How does a small protein hold on to a surface that is partly greasy and partly charged? At this site on a four helix bundle protein from Sorangiineae bacterium MSr11367, leucines and alanines lie among glutamates, arginines and histidines, and a binder must cover the former without stranding the latter away from water.

The target: MQANPTHRPSGFHVLELAIQAIELLRPTVAHIRRCDRDLGEQLRRALSSVALNIAEGDRSQGGHRIARFSTAAGSNGESRAALRVAVAWGYVHTHEIEAGEALLNRVAAMLHRLGALR

Our starting binder, a 65-residue minibinder: VDDEEREAARELFREPISLYNFALRVARKLERANGPDSPTAKSIYSFANSFFNVFLEAYVRIMDA

Folding the sequences together gives this model.
Amino acid sequence: MQANPTHRPSGFHVLELAIQAIELLRPTVAHIRRCDRDLGEQLRRALSSVALNIAEGDRSQGGHRIARFSTAAGSNGESRAALRVAVAWGYVHTHEIEAGEALLNRVAAMLHRLGALR
Amino acid sequence: VDDEEREAARELFREPISLYNFALRVARKLERANGPDSPTAKSIYSFANSFFNVFLEAYVRIMDA
Repeated sequence: MQANPTHRPSGFHVLELAIQAIELLRPTVAHIRRCDRDLGEQLRRALSSVALNIAEGDRSQGGHRIARFSTAAGSNGESRAALRVAVAWGYVHTHEIEAGEALLNRVAAMLHRLGALR
Repeated sequence: VDDEEREAARELFREPISLYNFALRVARKLERANGPDSPTAKSIYSFANSFFNVFLEAYVRIMDA
């Protein structure tokens, strides 16, 4: 971990990355929705859930905070799975989701660190 | 972080996201024109992904600093 003494992981930094993942993936989500409305909506909801649960967890303490970050992590996994399901159905190519997956993987790593901080 | 640092970090990453999505639009147009598996479209995807990863690493380092 490369954190300096005056900087610590926070739900706000993870929230910013989650919002940027939505911005990055917005055209891809739109395309998937045109191919398969239900899958596209599932992906949109899962991406939104990541950001919303991070925001809620950041304002929470104790078990509620941990539960919210854990839910965000679950929605993050669902988002990555939905993207790969879209590739499997041929709606998008692997190239089209690489950047989104990279960003979501970073969010997952940060959520794991936030959950470990007790 | 204060609001200024938060806005600066957000601004840092806006341009790479916009550039990535522009490249994606171009690649998709080439696929429509030349069919799936266009070599030119594949090259654009490859460049866009590599380019984005550079900025993602920089962004993460800034946010962790």

Every structure and binding effect here was computed from modelled interfaces, and none was measured. Each mutant carried swaps in the binder and was compared with the baseline, the best design up to that point.

## Mutant 1

With I17T + R28D, the predicted grip on the target loosened. Binder I17 had rested against target Q20, E23 and L24, while R28 paired with target E96. The mutant could not be placed reliably, but threonine offers less greasy surface, and aspartate might repel E96.

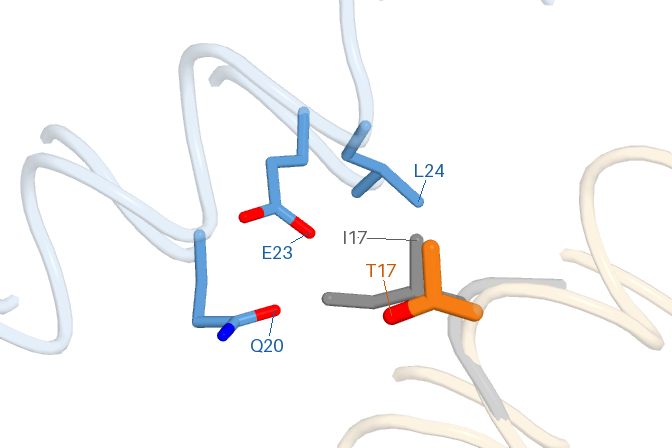
I17T near target Q20, E23 and L24, with the old side chain gray, the new one orange and target residues blue. Here and below, any dashes link polar atoms that lie close in one sampled model; the text goes by what most predictions agree on, which may be fewer bonds.

## Mutant 2

In simulations, Y45N + Y59R was predicted to bind less favorably than the baseline. Both swaps removed rings, one from beside target H95 and E96, the other from target L17. Lost nonpolar contact was a plausible cause, though the new arrangement remained uncertain.

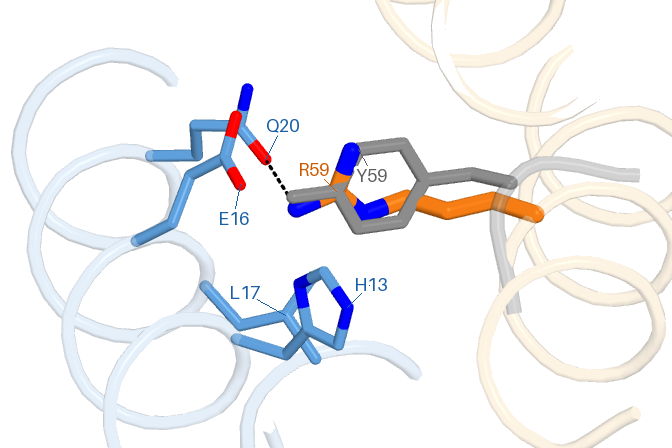
Y59R near target H13, E16, L17 and Q20.

## Mutant 3

There was reason to expect much weaker binding from I17L + L56F + M63F. The original side chains had met the target around L24, L103 and H13, respectively. All stayed hydrophobic, suggesting a problem of shape, but no dependable model showed where.

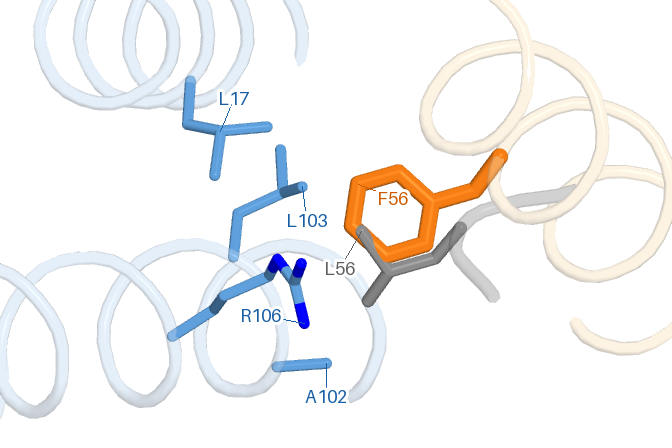
L56F near target L17, A102, L103 and R106.

## Mutant 4

R28Q + Y45F + L56M was predicted to associate far less readily. It gave up the charge that paired with target E96 and altered side chains facing target H95 and L103. Without a trustworthy placement, the blame could not be divided.

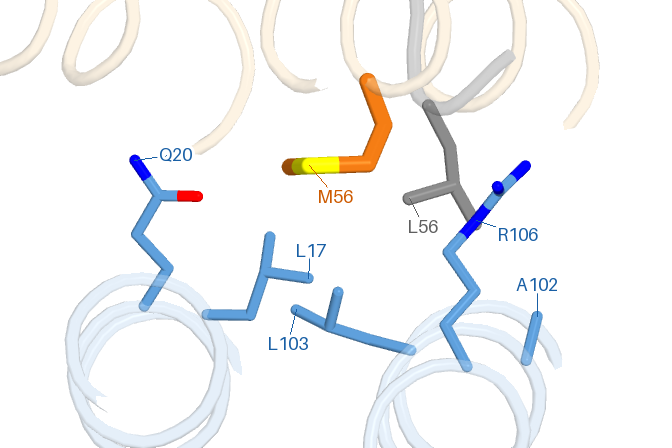
L56M near target L17, Q20, A102, L103 and R106.

## Mutant 5

N21Q + L24I + N49S was expected to improve binding, and became the baseline. The longer Q21 kept its contact with target P27 and reached the backbone of E23 with a hydrogen bond. Binder I24 touched target P27 as well as E96. S49 retained a hydrogen bond to the target H95 backbone but let go of E98. Any of the three could have helped.

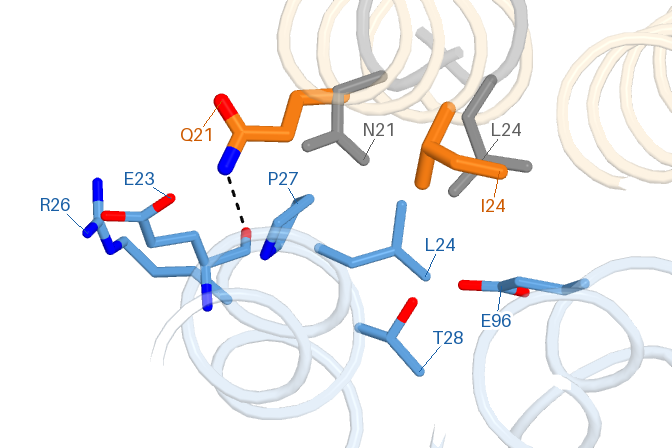
N21Q + L24I near target E23, L24, P27 and E96.

## Mutant 6

For L56F alone, affinity was estimated to be higher, and we carried it forward. In the baseline, leucine had covered target A102 and L103; the ring extended to R106, probably filling the patch better. Binder S49 switched its hydrogen bond from target H95 to E98, and contacts from Y45 to target H95 and Y59 to target L17 lapsed. Notice that this same swap had been part of mutant 3, where its company hid its value.

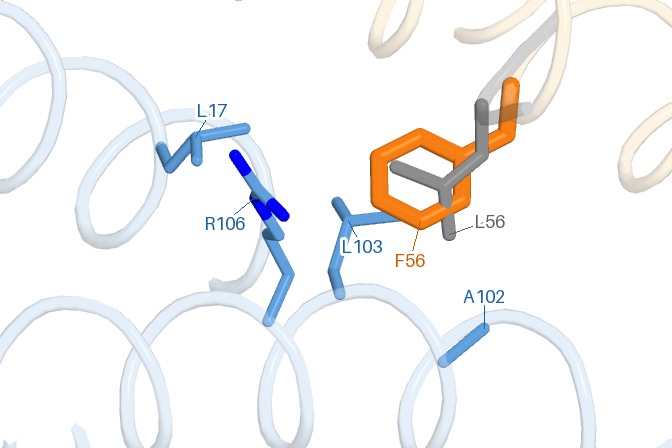
L56F near target L17, A102, L103 and R106.

## Mutant 7

With P16A + Y45F, the modelled grip tightened greatly, and both swaps joined the baseline. F45 lay against target H93 and E96 just as tyrosine had, and position 16 made no lasting contact either way. Binder F13 gained target L103, and R28 no longer sat close to the like charge of target R34. Removing a helical proline may have settled the helix, or shedding the hydroxyl may have eased burial; the two were not separated.

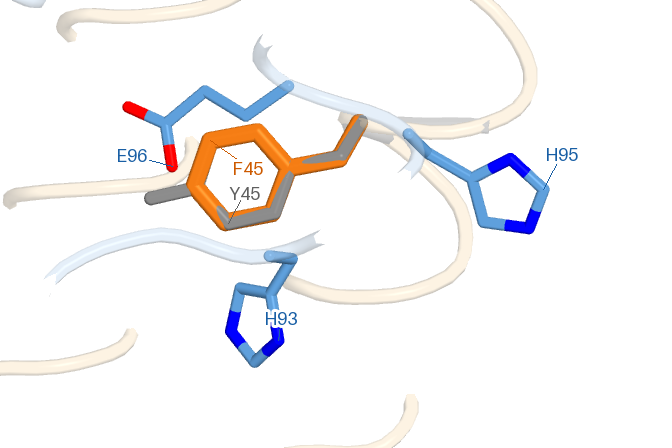
Y45F near target H93, H95 and E96.

## Mutant 8

In simulations, E31Q + F56W + M63H was computed to bind less favorably. Binder position 31 lost its hydrogen bond to target H93, although W56 added target L17 and H63 reached target H13. Those extra contacts did not explain the decline; perhaps tryptophan was too bulky.

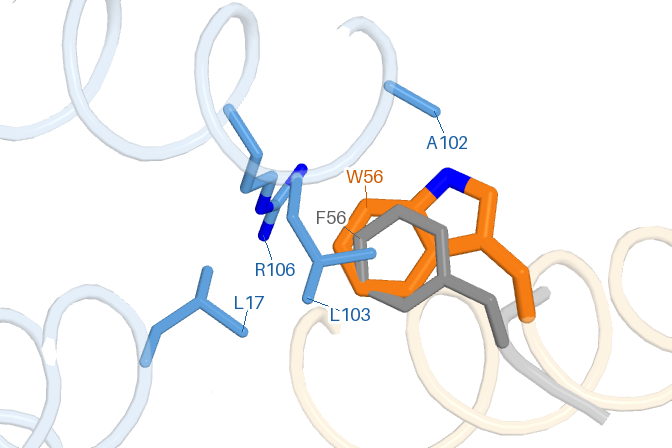
F56W near target L17, A102, L103 and R106.

## Mutant 9

We had reason to expect neither stronger nor weaker binding from D64S, so the baseline stood. A salt bridge to target R106 gave way to a glancing contact with target F12, while binder Y59 gained a hydrogen bond to target Q20. The bridge was apparently either minor or compensated.

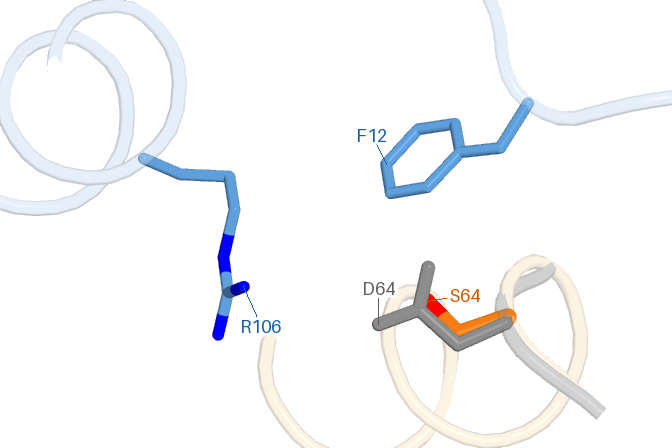
D64S near target F12 and R106.

## Mutant 10

E31Q was predicted to associate about as readily as the baseline, and was not kept. Glutamine preserved the hydrogen bond to target H93, so the charge seemed unnecessary. That pointed suspicion in mutant 8 toward its other swaps.

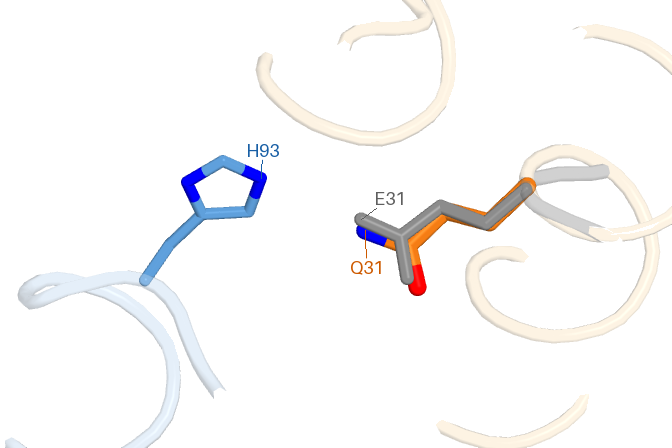
E31Q near target H93.

## Mutant 11

I17F + I24L + S46A was expected to weaken binding sharply. The replaced residues had touched the target around Q20, P27 and H95, and no reliable complex emerged. Every mutant that changed binder I17 had now fared poorly, hinting at a particular fit, though it never changed alone.

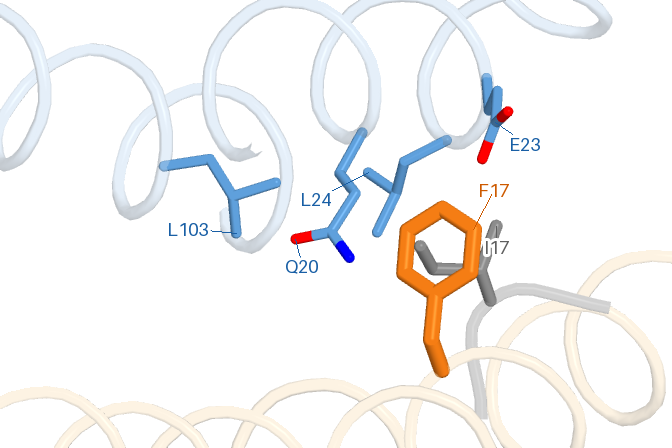
I17F near target Q20, E23, L24 and L103.

## Mutant 12

The estimated affinity of E31M + S46K was close to the baseline's, which stayed in place. M31 only grazed target H93, losing the hydrogen bond, while K46 met target H95 as serine had, and binder F45 picked up H95 too. Both swapped positions looked tolerant.

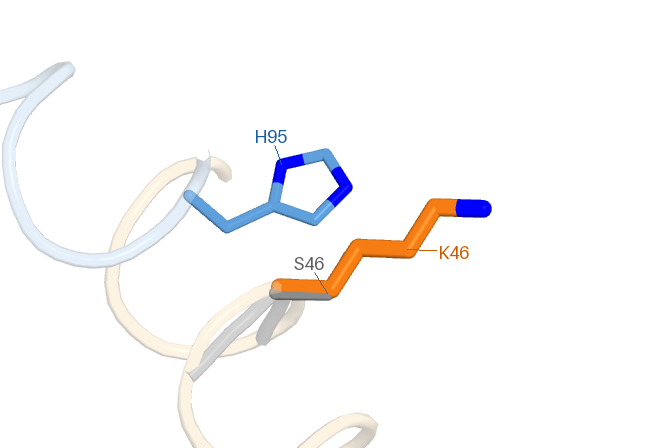
S46K near target H95.

## Mutant 13

With R10K + R25H + F52Y, the predicted grip loosened greatly. K10 kept the salt bridge to target E16 but lost arginine's close packing, and H25 moved more fully against target P27. Y52 held target L24 and A99 but lost L103. A hydroxyl in that greasy patch was a likely culprit, though not an isolated one.

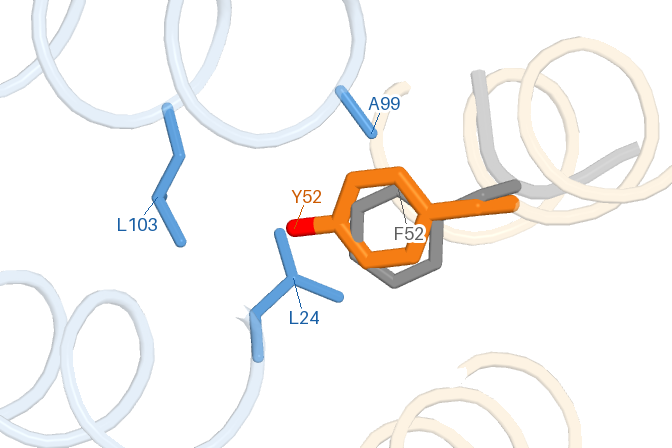
F52Y near target L24, A99 and L103.

## Mutant 14

In simulations, R28K + F56V was predicted to bind far less favorably, and the binder shifted. Lysine still paired with target E96 but lost arginine's hydrogen bond and packing with target H31. The smaller valine no longer reached target A102. Binder I24 also left target P27, and K42 and F45 left target H93; new contacts elsewhere evidently did not compensate.

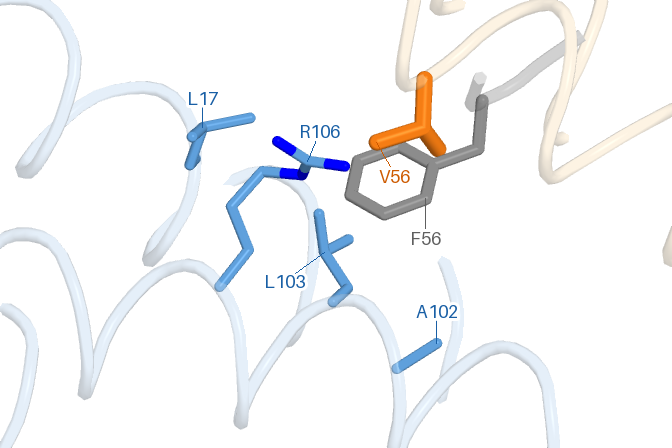
F56V near target L17, A102, L103 and R106.

## Mutant 15

There was reason to expect much weaker binding from R10L + F45K. L10 still touched target E16 but could not form a salt bridge. K45 gained one with target E96 while abandoning target H93, which also lost its bond to binder E31. New charge pairs, including binder R14 with target E16, apparently could not replace the ring and the original arginine.

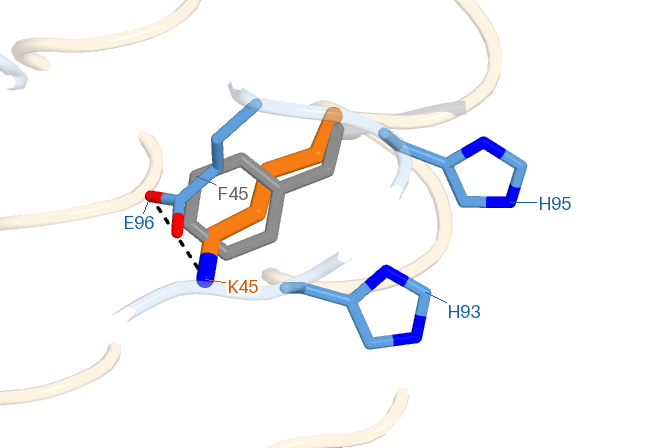
F45K near target H93, H95 and E96.

## Mutant 16

Y20F + R28E + S49A was predicted to associate far less readily. F20 lost tyrosine's hydrogen bond to the target E96 backbone, and A49 lost serine's to target E98. E28 found a partner in target R34, but lost the bond to target H31 and brought negative charge beside E96. Repulsion and missing bonds could both have contributed.

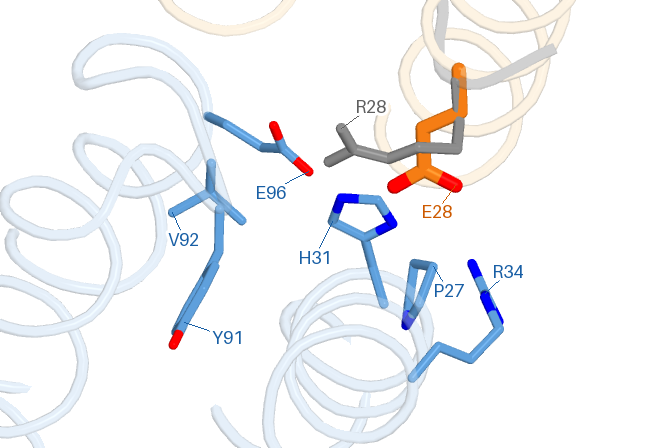
R28E near target H31, R34 and E96.

## Mutant 17

Q21L + R25S + F45Y was expected to weaken binding. L21 traded the hydrogen bond to the target E23 backbone for contact with target L24, S25 lost a faint touch on target P27, and Y45 kept target E96 but lost H93. Binder R28 also lost its bond to target H31. None of these swaps was kept.

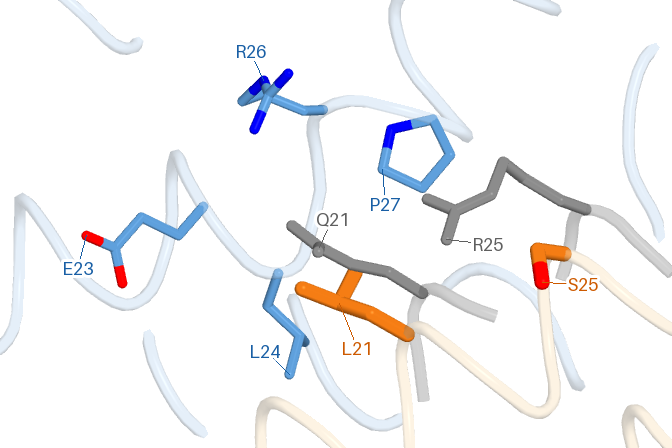
Q21L + R25S near target E23, L24, R26 and P27.

## The design and its target

The best design was mutant 7, carrying P16A + N21Q + L24I + Y45F + N49S + L56F. It had a confidently modelled interface and was predicted to bind far better than the start.

Its sequence: VDDEEREAARELFREAISLYQFAIRVARKLERANGPDSPTAKSIFSFASSFFNVFFEAYVRIMDA

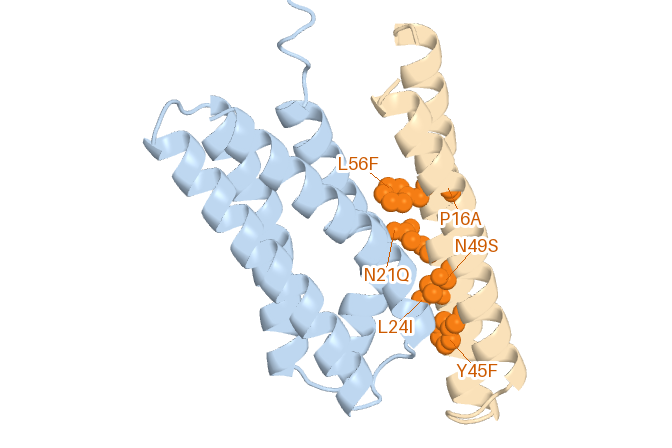
The whole final complex, with the target pale blue, the binder pale orange and side chains that differ from the start as orange spheres.

So what did this target want? The predictions favored a hydrophobic center, with binder F13, I17, Y20, F52 and F56 covering target L24, A99, A102 and L103. The clearest single lesson was phenylalanine over leucine at binder position 56. Beside that center, they favored F45 against target H93, I24 against target P27, and alanine in place of the helical proline at binder position 16.

Around the edge, they favored binder arginines at 10 and 28, facing target E16 and E96, and hydrogen bonds from binder Y20, Q21 and S49 to the target's E96 backbone, E23 backbone and E98 side chain. Binder positions 31, 46 and 64 looked more forgiving.

The predictions argued against replacing binder I17, adding a hydroxyl at 52, using valine or tryptophan at 56, losing the ring at 45, or putting an acid at 28. Those warnings all came from combined swaps, so they apply most firmly to the combinations tried.